Engineer: The target is a DUF3892 domain-containing protein from Leuconostoc: MTKYYIYKVHYTDNHDQFDEVEVFRTIDGQKFSIKTTTKIKRDAMIEKMMAGVIFETIHQKFGSTKWYRGKEIIIDDDSYIKTESSVKKSDNLGRLPEY

The starting nanobody, numbered sequentially, is: QVQLQESGGGLVQAGGSLRLSCAASERLDDVYFMGWFRQGPGKEREFAAAISRKTGITYYADSVKGRFTISRDNDKNTVYLQMNSLKPDDTAVYYCAAFNLTASSRYPNGFFEAYWGQGTQVTVSS

Predicted structure:
Amino acid sequence: MTKYYIYKVHYTDNHDQFDEVEVFRTIDGQKFSIKTTTKIKRDAMIEKMMAGVIFETIHQKFGSTKWYRGKEIIIDDDSYIKTESSVKKSDNLGRLPEY
Amino acid sequence: QVQLQESGGGLVQAGGSLRLSCAASERLDDVYFMGWFRQGPGKEREFAAAISRKTGITYYADSVKGRFTISRDNDKNTVYLQMNSLKPDDTAVYYCAAFNLTASSRYPNGFFEAYWGQGTQVTVSS
């Protein structure tokens, strides 16, 4: 089972959608390497999710080198991608570093 | 209860074309995608193509990109799958689905308000 951890996000200028995420790819569904990253466009991410690929956010706390798992990605409608259910009409992957 | 009616399956020679249709029996207000999944002999059901009912944006599995085209009618309750350059590996039962992506990675418990058609056989002979 293929899984990606989202650790950075690029939002569009008005912050209503992201257009790209940067991810770590898992080795065996659990372990990952911080040395190998890739960028995935929003529409490619949706296609991968339809094919059964799992995306979760992953975080470092301020001042820590340890990584903590976040939340699996959901879509409330086909325009908005979120880590939680929300009535707000925007993408929201939680508190991730932006680039 | 929403029902999905599929049509257009059949037998075709390799290199040929087929067009599948799927119509929902009633309005699908909270379902954002319609599309096609397929199950080949001895294989698990896999994604083939989908279209957003609101935006018309299309999504394809890598195995069908460039050969299959999904589209929708104006009222967004019917979708079509134009399948060109068919290969023997495309042989499968094709299921129409109306679905959301909430927890799609957890298929047995992940498709809230997902509806499935009965399936239509597509057989591609060499």

Analyst: Every structure, gain, loss and tie discussed here is a computational estimate, not a measurement.

Engineer: Take T55I with S104R. The binder's Thr55 in CDR2 rests on target Asp78, while Ser104 in CDR3 has no steady contact. My colleague thinks predicted binding will be weaker. Do you?

Analyst: No, predicted binding is comparable, so the starting design remains the running best. Ile55 lies against target Ser79 instead, apparently an even trade, and Arg104 finds no lasting partner.

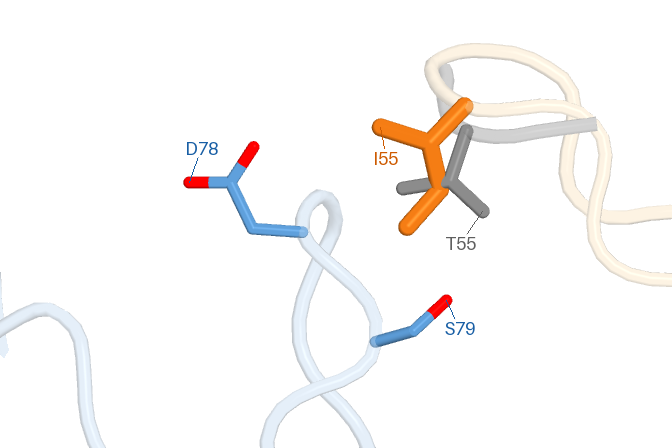
T55I near target Asp78 and Ser79, with the old binder overlaid on the new pose, the old side chain gray, the new orange and target residues blue. The close-ups each come from a single predicted structure, whose polar contacts are dashed; some don't hold up in repeat predictions, and the text doesn't count them.

Engineer: Is weaker binding predicted for L101Y with S104V? Leu101 in CDR3 contacts target Met50 and Ile75.

Analyst: No, similar binding is predicted, and neither change is kept. Tyr101 meets target Met49 and Ile75 and hydrogen-bonds to the Val53 backbone, while Val104 stays free. Binder residues 50 and 101 both lose target Met50, perhaps offsetting that bond.

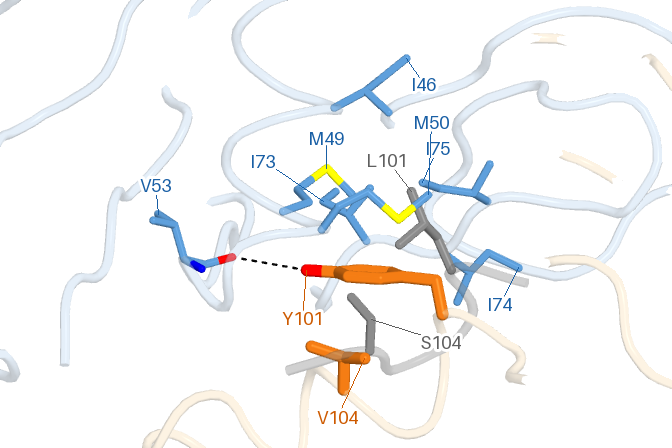
L101Y and S104V, with target Met49, Met50, Val53 and Ile75.

Engineer: Evaluate I57L with Y59I in CDR2. Ile57 has no steady partner, and Tyr59 covers the target's helical Ile46 and Met50.

Analyst: This mutant probably underperforms the running best. Ile59 keeps both contacts and Leu57 reaches target Ser79, but the pose shifts. Despite new contacts elsewhere, binder Phe33 and Ala50 leave target Met50, and binder Arg106 loses its salt bridge to Glu72, which may explain the decline.

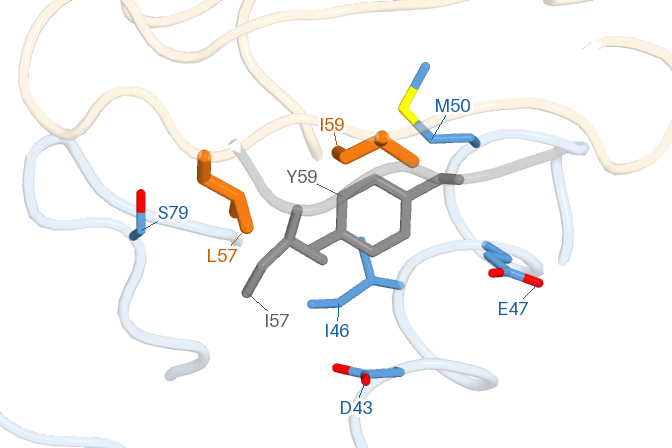
Y59I and I57L, with target Ile46, Met50 and Ser79.

Engineer: Is my colleague right that S52R with R106V weakens predicted binding? Ser52 in CDR2 lacks steady contacts, and Arg106 in CDR3 pairs with target Glu72.

Analyst: Yes, predicted binding is far weaker, with no reliable pose. Valine cannot form that salt bridge, and arginine may be too bulky at 52.

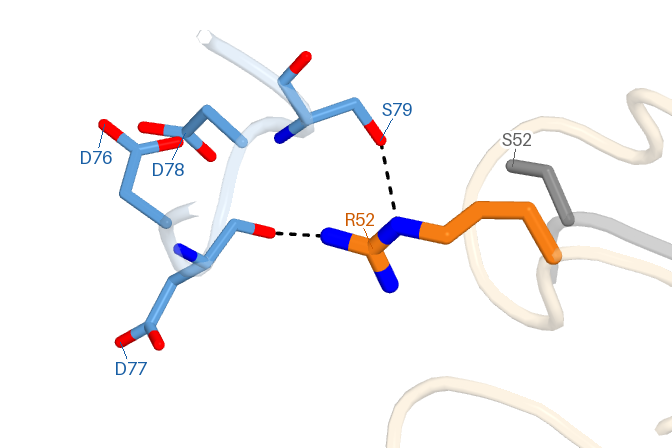
S52R beside target Asp76, Asp77, Asp78 and Ser79.

Engineer: Should we expect less from F33W with A103V? Phe33 in CDR1 sits on target Met50, and Ala103 in CDR3 grazes target Ile74.

Analyst: Yes, weaker binding is predicted, and the pose is uncertain. Both side chains grow, so crowding is plausible.

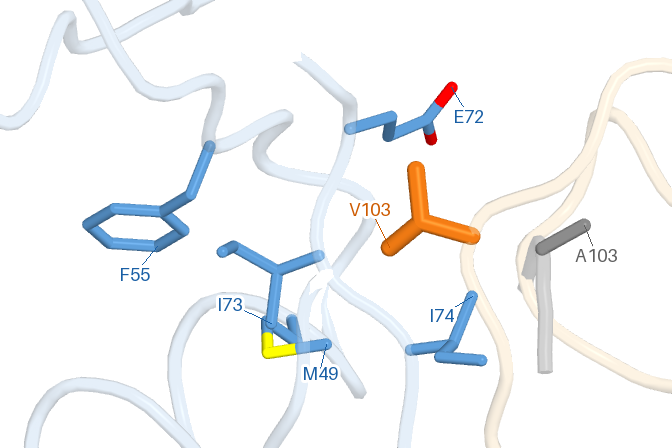
A103V overlaid on the earlier pose, near target Glu72, Ile73 and Ile74.

Engineer: Assess T102S with R106D in CDR3. Thr102 brushes target Ile74, and Arg106 has its Glu72 salt bridge.

Analyst: It probably falls short of the running best, and no dependable pose emerges. Aspartate could turn attraction to target Glu72 into repulsion, though the serine may contribute too.

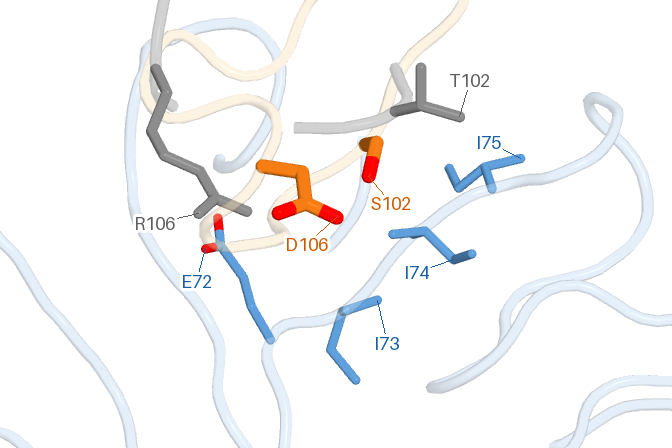
R106D and T102S overlaid on the earlier pose, near target Glu72 and Ile74.

Engineer: My colleague doubts F33A, Y59R and L101R together. All three original residues touch target Met50. Is the doubt justified?

Analyst: Yes, modelled binding drops sharply, with no trustworthy placement. Removing a ring and adding two charges likely spoils the nonpolar cover around that methionine.

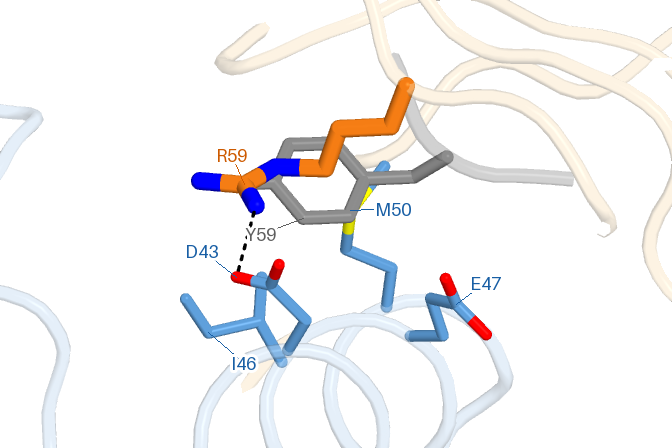
Y59R with target Asp43, Ile46, Glu47 and Met50.

Engineer: Would you anticipate a loss from K54R, Y59W and L101I? Lys54 in CDR2 leans on target Asp78, Tyr59 on Ile46 and Met50, and Leu101 on Met50 and Ile75.

Analyst: No, stronger binding is predicted, and this becomes the running best. Arg54 forms salt bridges with target Asp77 and Asp78 and hydrogen-bonds to the Asp77 backbone, despite nearby Lys89. Trp59 adds target Ser79. Ile101 adds target Met49 and a backbone-to-backbone hydrogen bond with Ile75. Arginine's broad charged tip suits an acidic loop, and isoleucine favors strand-like backbones, but their contributions cannot be separated.

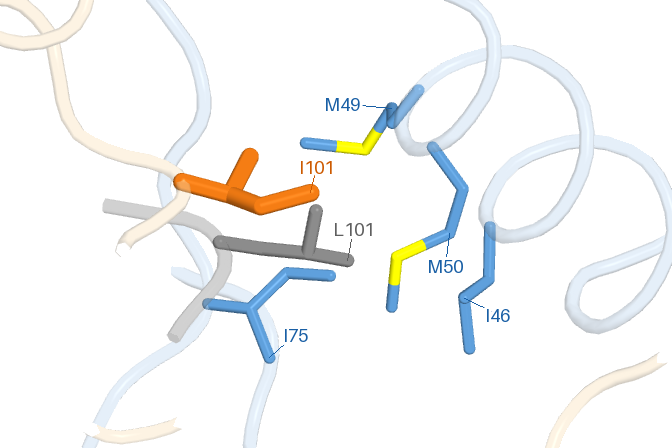
L101I with target Ile46, Met49, Met50 and Ile75.

Engineer: Evaluate F33S, W59Y and I101L. Phe33 now touches target Met50 and Ile75, while Trp59 and Ile101 hold the contacts just described.

Analyst: It probably does far worse, and its pose is unresolved. Two changes merely restore starting residues, so I suspect the loss of Phe33's ring, without proof.

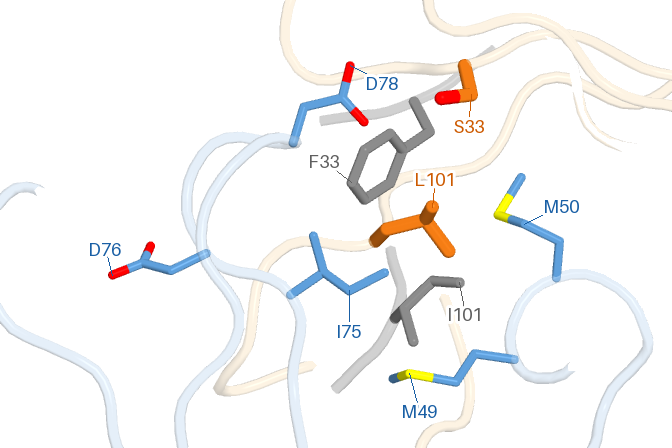
I101L and F33S, with target Met49, Met50 and Ile75.

Engineer: Is F33Y with S52Y and T55M predicted to bind more poorly, as my colleague thinks? Besides Phe33's contacts, Ser52 skims target Asp77 and Ser79, and Thr55 touches Asp78 and hydrogen-bonds to Ser79.

Analyst: Yes, far more poorly in the prediction, with no convincing pose. Tyrosine may overcrowd position 52, and methionine lacks threonine's hydroxyl.

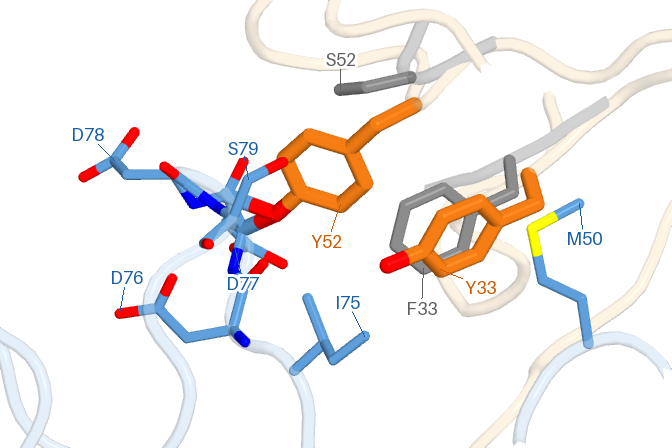
S52Y and F33Y, with target Met50, Ile75, Asp77 and Ser79.

Engineer: Is weaker binding expected for Y32R, I57T and A103I? Tyr32 in CDR1 lies on target Asp76 and Asp77, Ile57 grazes Ser79, and Ala103 meets Glu72.

Analyst: Yes, much weaker binding is predicted, without a settled pose. Arginine near aspartates sounds attractive, but the tyrosine's shape may matter more, or either other change could be responsible.

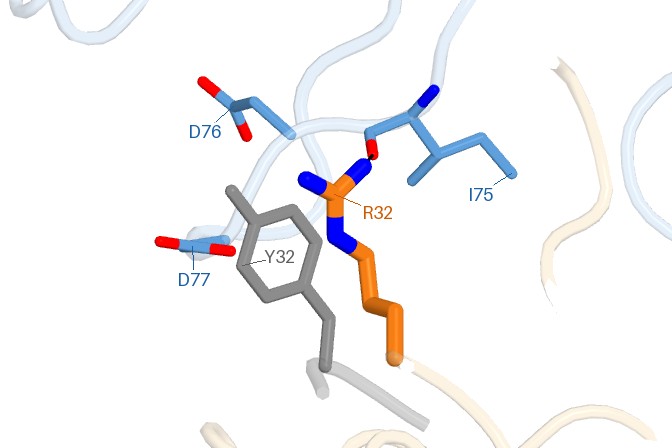
Y32R with target Ile75, Asp76 and Asp77.

Engineer: Assess W59H, Y107H and F112L. Trp59 spans target Ile46, Met50 and Ser79. In CDR3, Tyr107 has no steady contact, and Phe112 touches target Met50 and Gly52.

Analyst: It probably matches the running best, which stays. His59 keeps target Ile46 and Met50, Leu112 keeps Met50, and His107 remains unengaged. The lost Ser79 and Gly52 contacts seem dispensable.

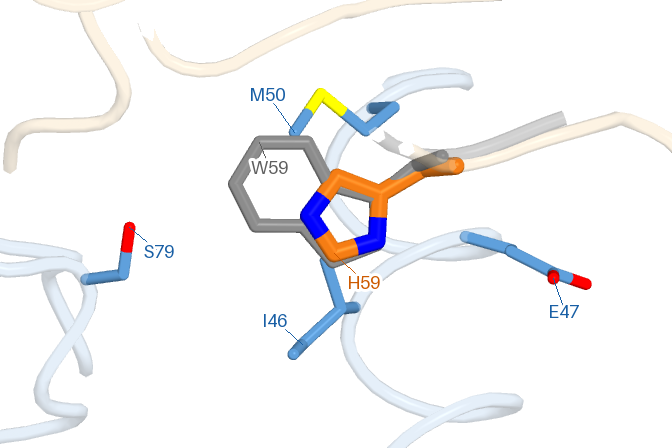
W59H with target Ile46, Glu47, Met50 and Ser79.

Engineer: My colleague thinks W59G with S104R will lower predicted binding. Trp59 has those same partners, and Ser104 has none. Your opinion?

Analyst: It is predicted to bind more strongly, and becomes the running best. Gly59 hardly reaches target Glu47 and Met50, but binder Tyr60 gains a backbone hydrogen bond to Glu47, and Arg104 gains one to Glu72. Binder Thr55 adds packing against Ser79, while Phe99 leaves Met50. Glycine may let the backbone approach the helix. S104R appeared in an earlier tie, but neither change is isolated.

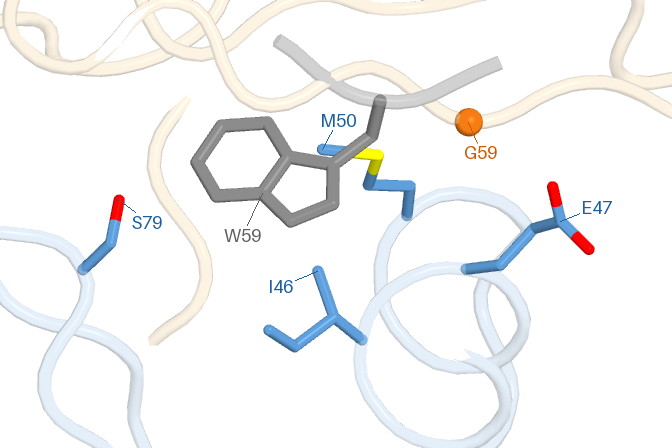
W59G with target Ile46, Glu47, Met50 and Ser79.

Engineer: Would I57N with N109S be expected to bind less well? Ile57 lightly touches target Ile46, Met50 and Ser79, and Asn109 in CDR3 brushes target Met1.

Analyst: Yes, a large loss is expected. Asn57 only grazes target Asp78, Ser109 has no steady partner, and binder Ser52 loses a hydrogen bond to Ser79. Ile57 may shelter that bond, although such light contacts hardly explain so large a drop.

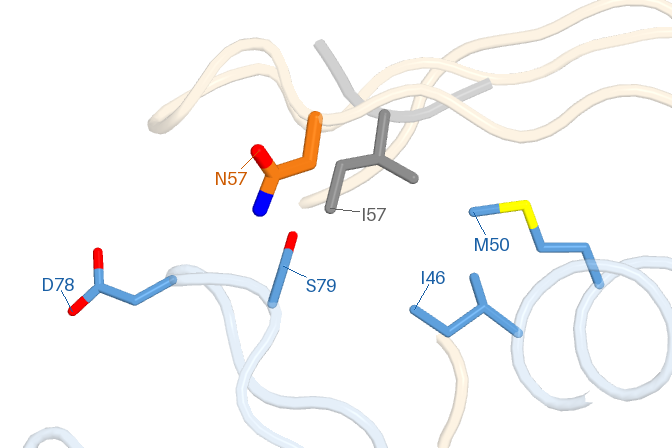
I57N with target Ile46, Met50, Asp78 and Ser79.

Engineer: Evaluate G59D with F112V. Gly59 skims target Glu47 and Met50, and Phe112 rests on Met50 and Gly52.

Analyst: It probably underperforms badly, and no reliable pose appears. Aspartate may repel target Glu47, and valine may be too short to reach Met50 as leucine does.

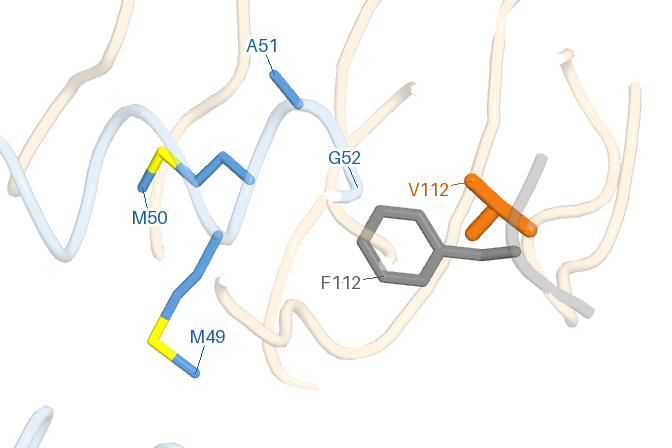
F112V overlaid on the earlier pose, near target Met50 and Gly52.

Engineer: Is my colleague right that weaker binding is predicted for R54K, G59Y and T102I? Arg54 bridges target Asp77 and Asp78, Gly59 grazes Glu47 and Met50, and Thr102 brushes Glu72 and Ile74.

Analyst: Yes, computed binding is much weaker. Tyr59 regains target Ile46 and Met50, Ile102 skims Ile74, and binder Ser105 hydrogen-bonds to Glu72. However, Lys54 keeps only the Asp78 salt bridge, and binder Thr55 stops packing against Ser79, suggesting a looser hold around the acidic loop.

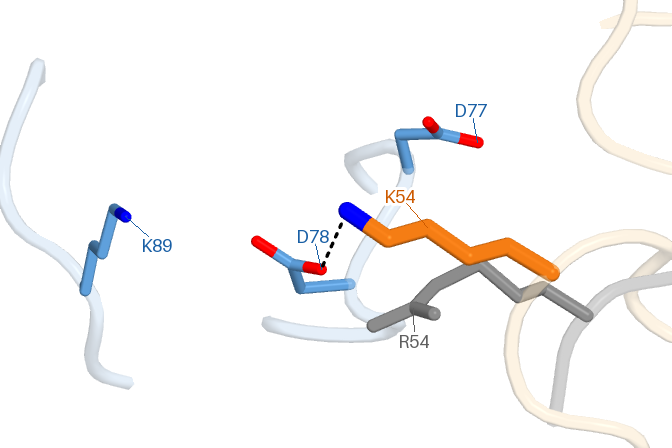
R54K with target Asp77, Asp78 and Lys89.

Engineer: Which design is best overall?

Analyst: The one carrying K54R, Y59G, L101I and S104R relative to the start: QVQLQESGGGLVQAGGSLRLSCAASERLDDVYFMGWFRQGPGKEREFAAAISRRTGITGYADSVKGRFTISRDNDKNTVYLQMNSLKPDDTAVYYCAAFNITARSRYPNGFFEAYWGQGTQVTVSS

It is predicted to bind far better than the starting design, with moderate confidence in the interface.

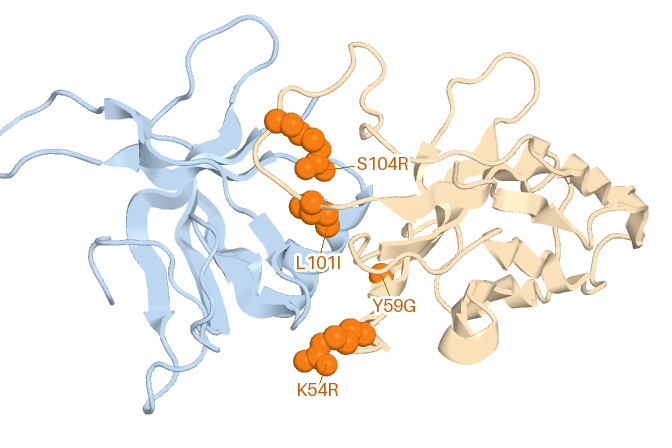
The whole final complex, target pale blue and binder pale orange, with changed side chains as orange spheres.

Engineer: What does this target want from a binder?

Analyst: The predictions favor nonpolar cover around target Met50, from binder Phe33, Phe47, Ala50, Ile101 and Phe112, with Ile101 also bonding to the Ile75 backbone. Along target Asp76 to Ser79, they favor Tyr32's ring, Arg54's charge and the small hydrogen-bonding Ser52 and Thr55. Target Glu47 takes a salt bridge from binder Lys65 and a backbone bond from Tyr60, beside Gly59, while Glu72 takes a backbone bond from Arg104.

They disfavor replacing Phe33, bulk at 52 or 103, polar residues at 57, charge at 59 and losing Arg106. Since changes always come in groups, each warning about a single position remains an inference.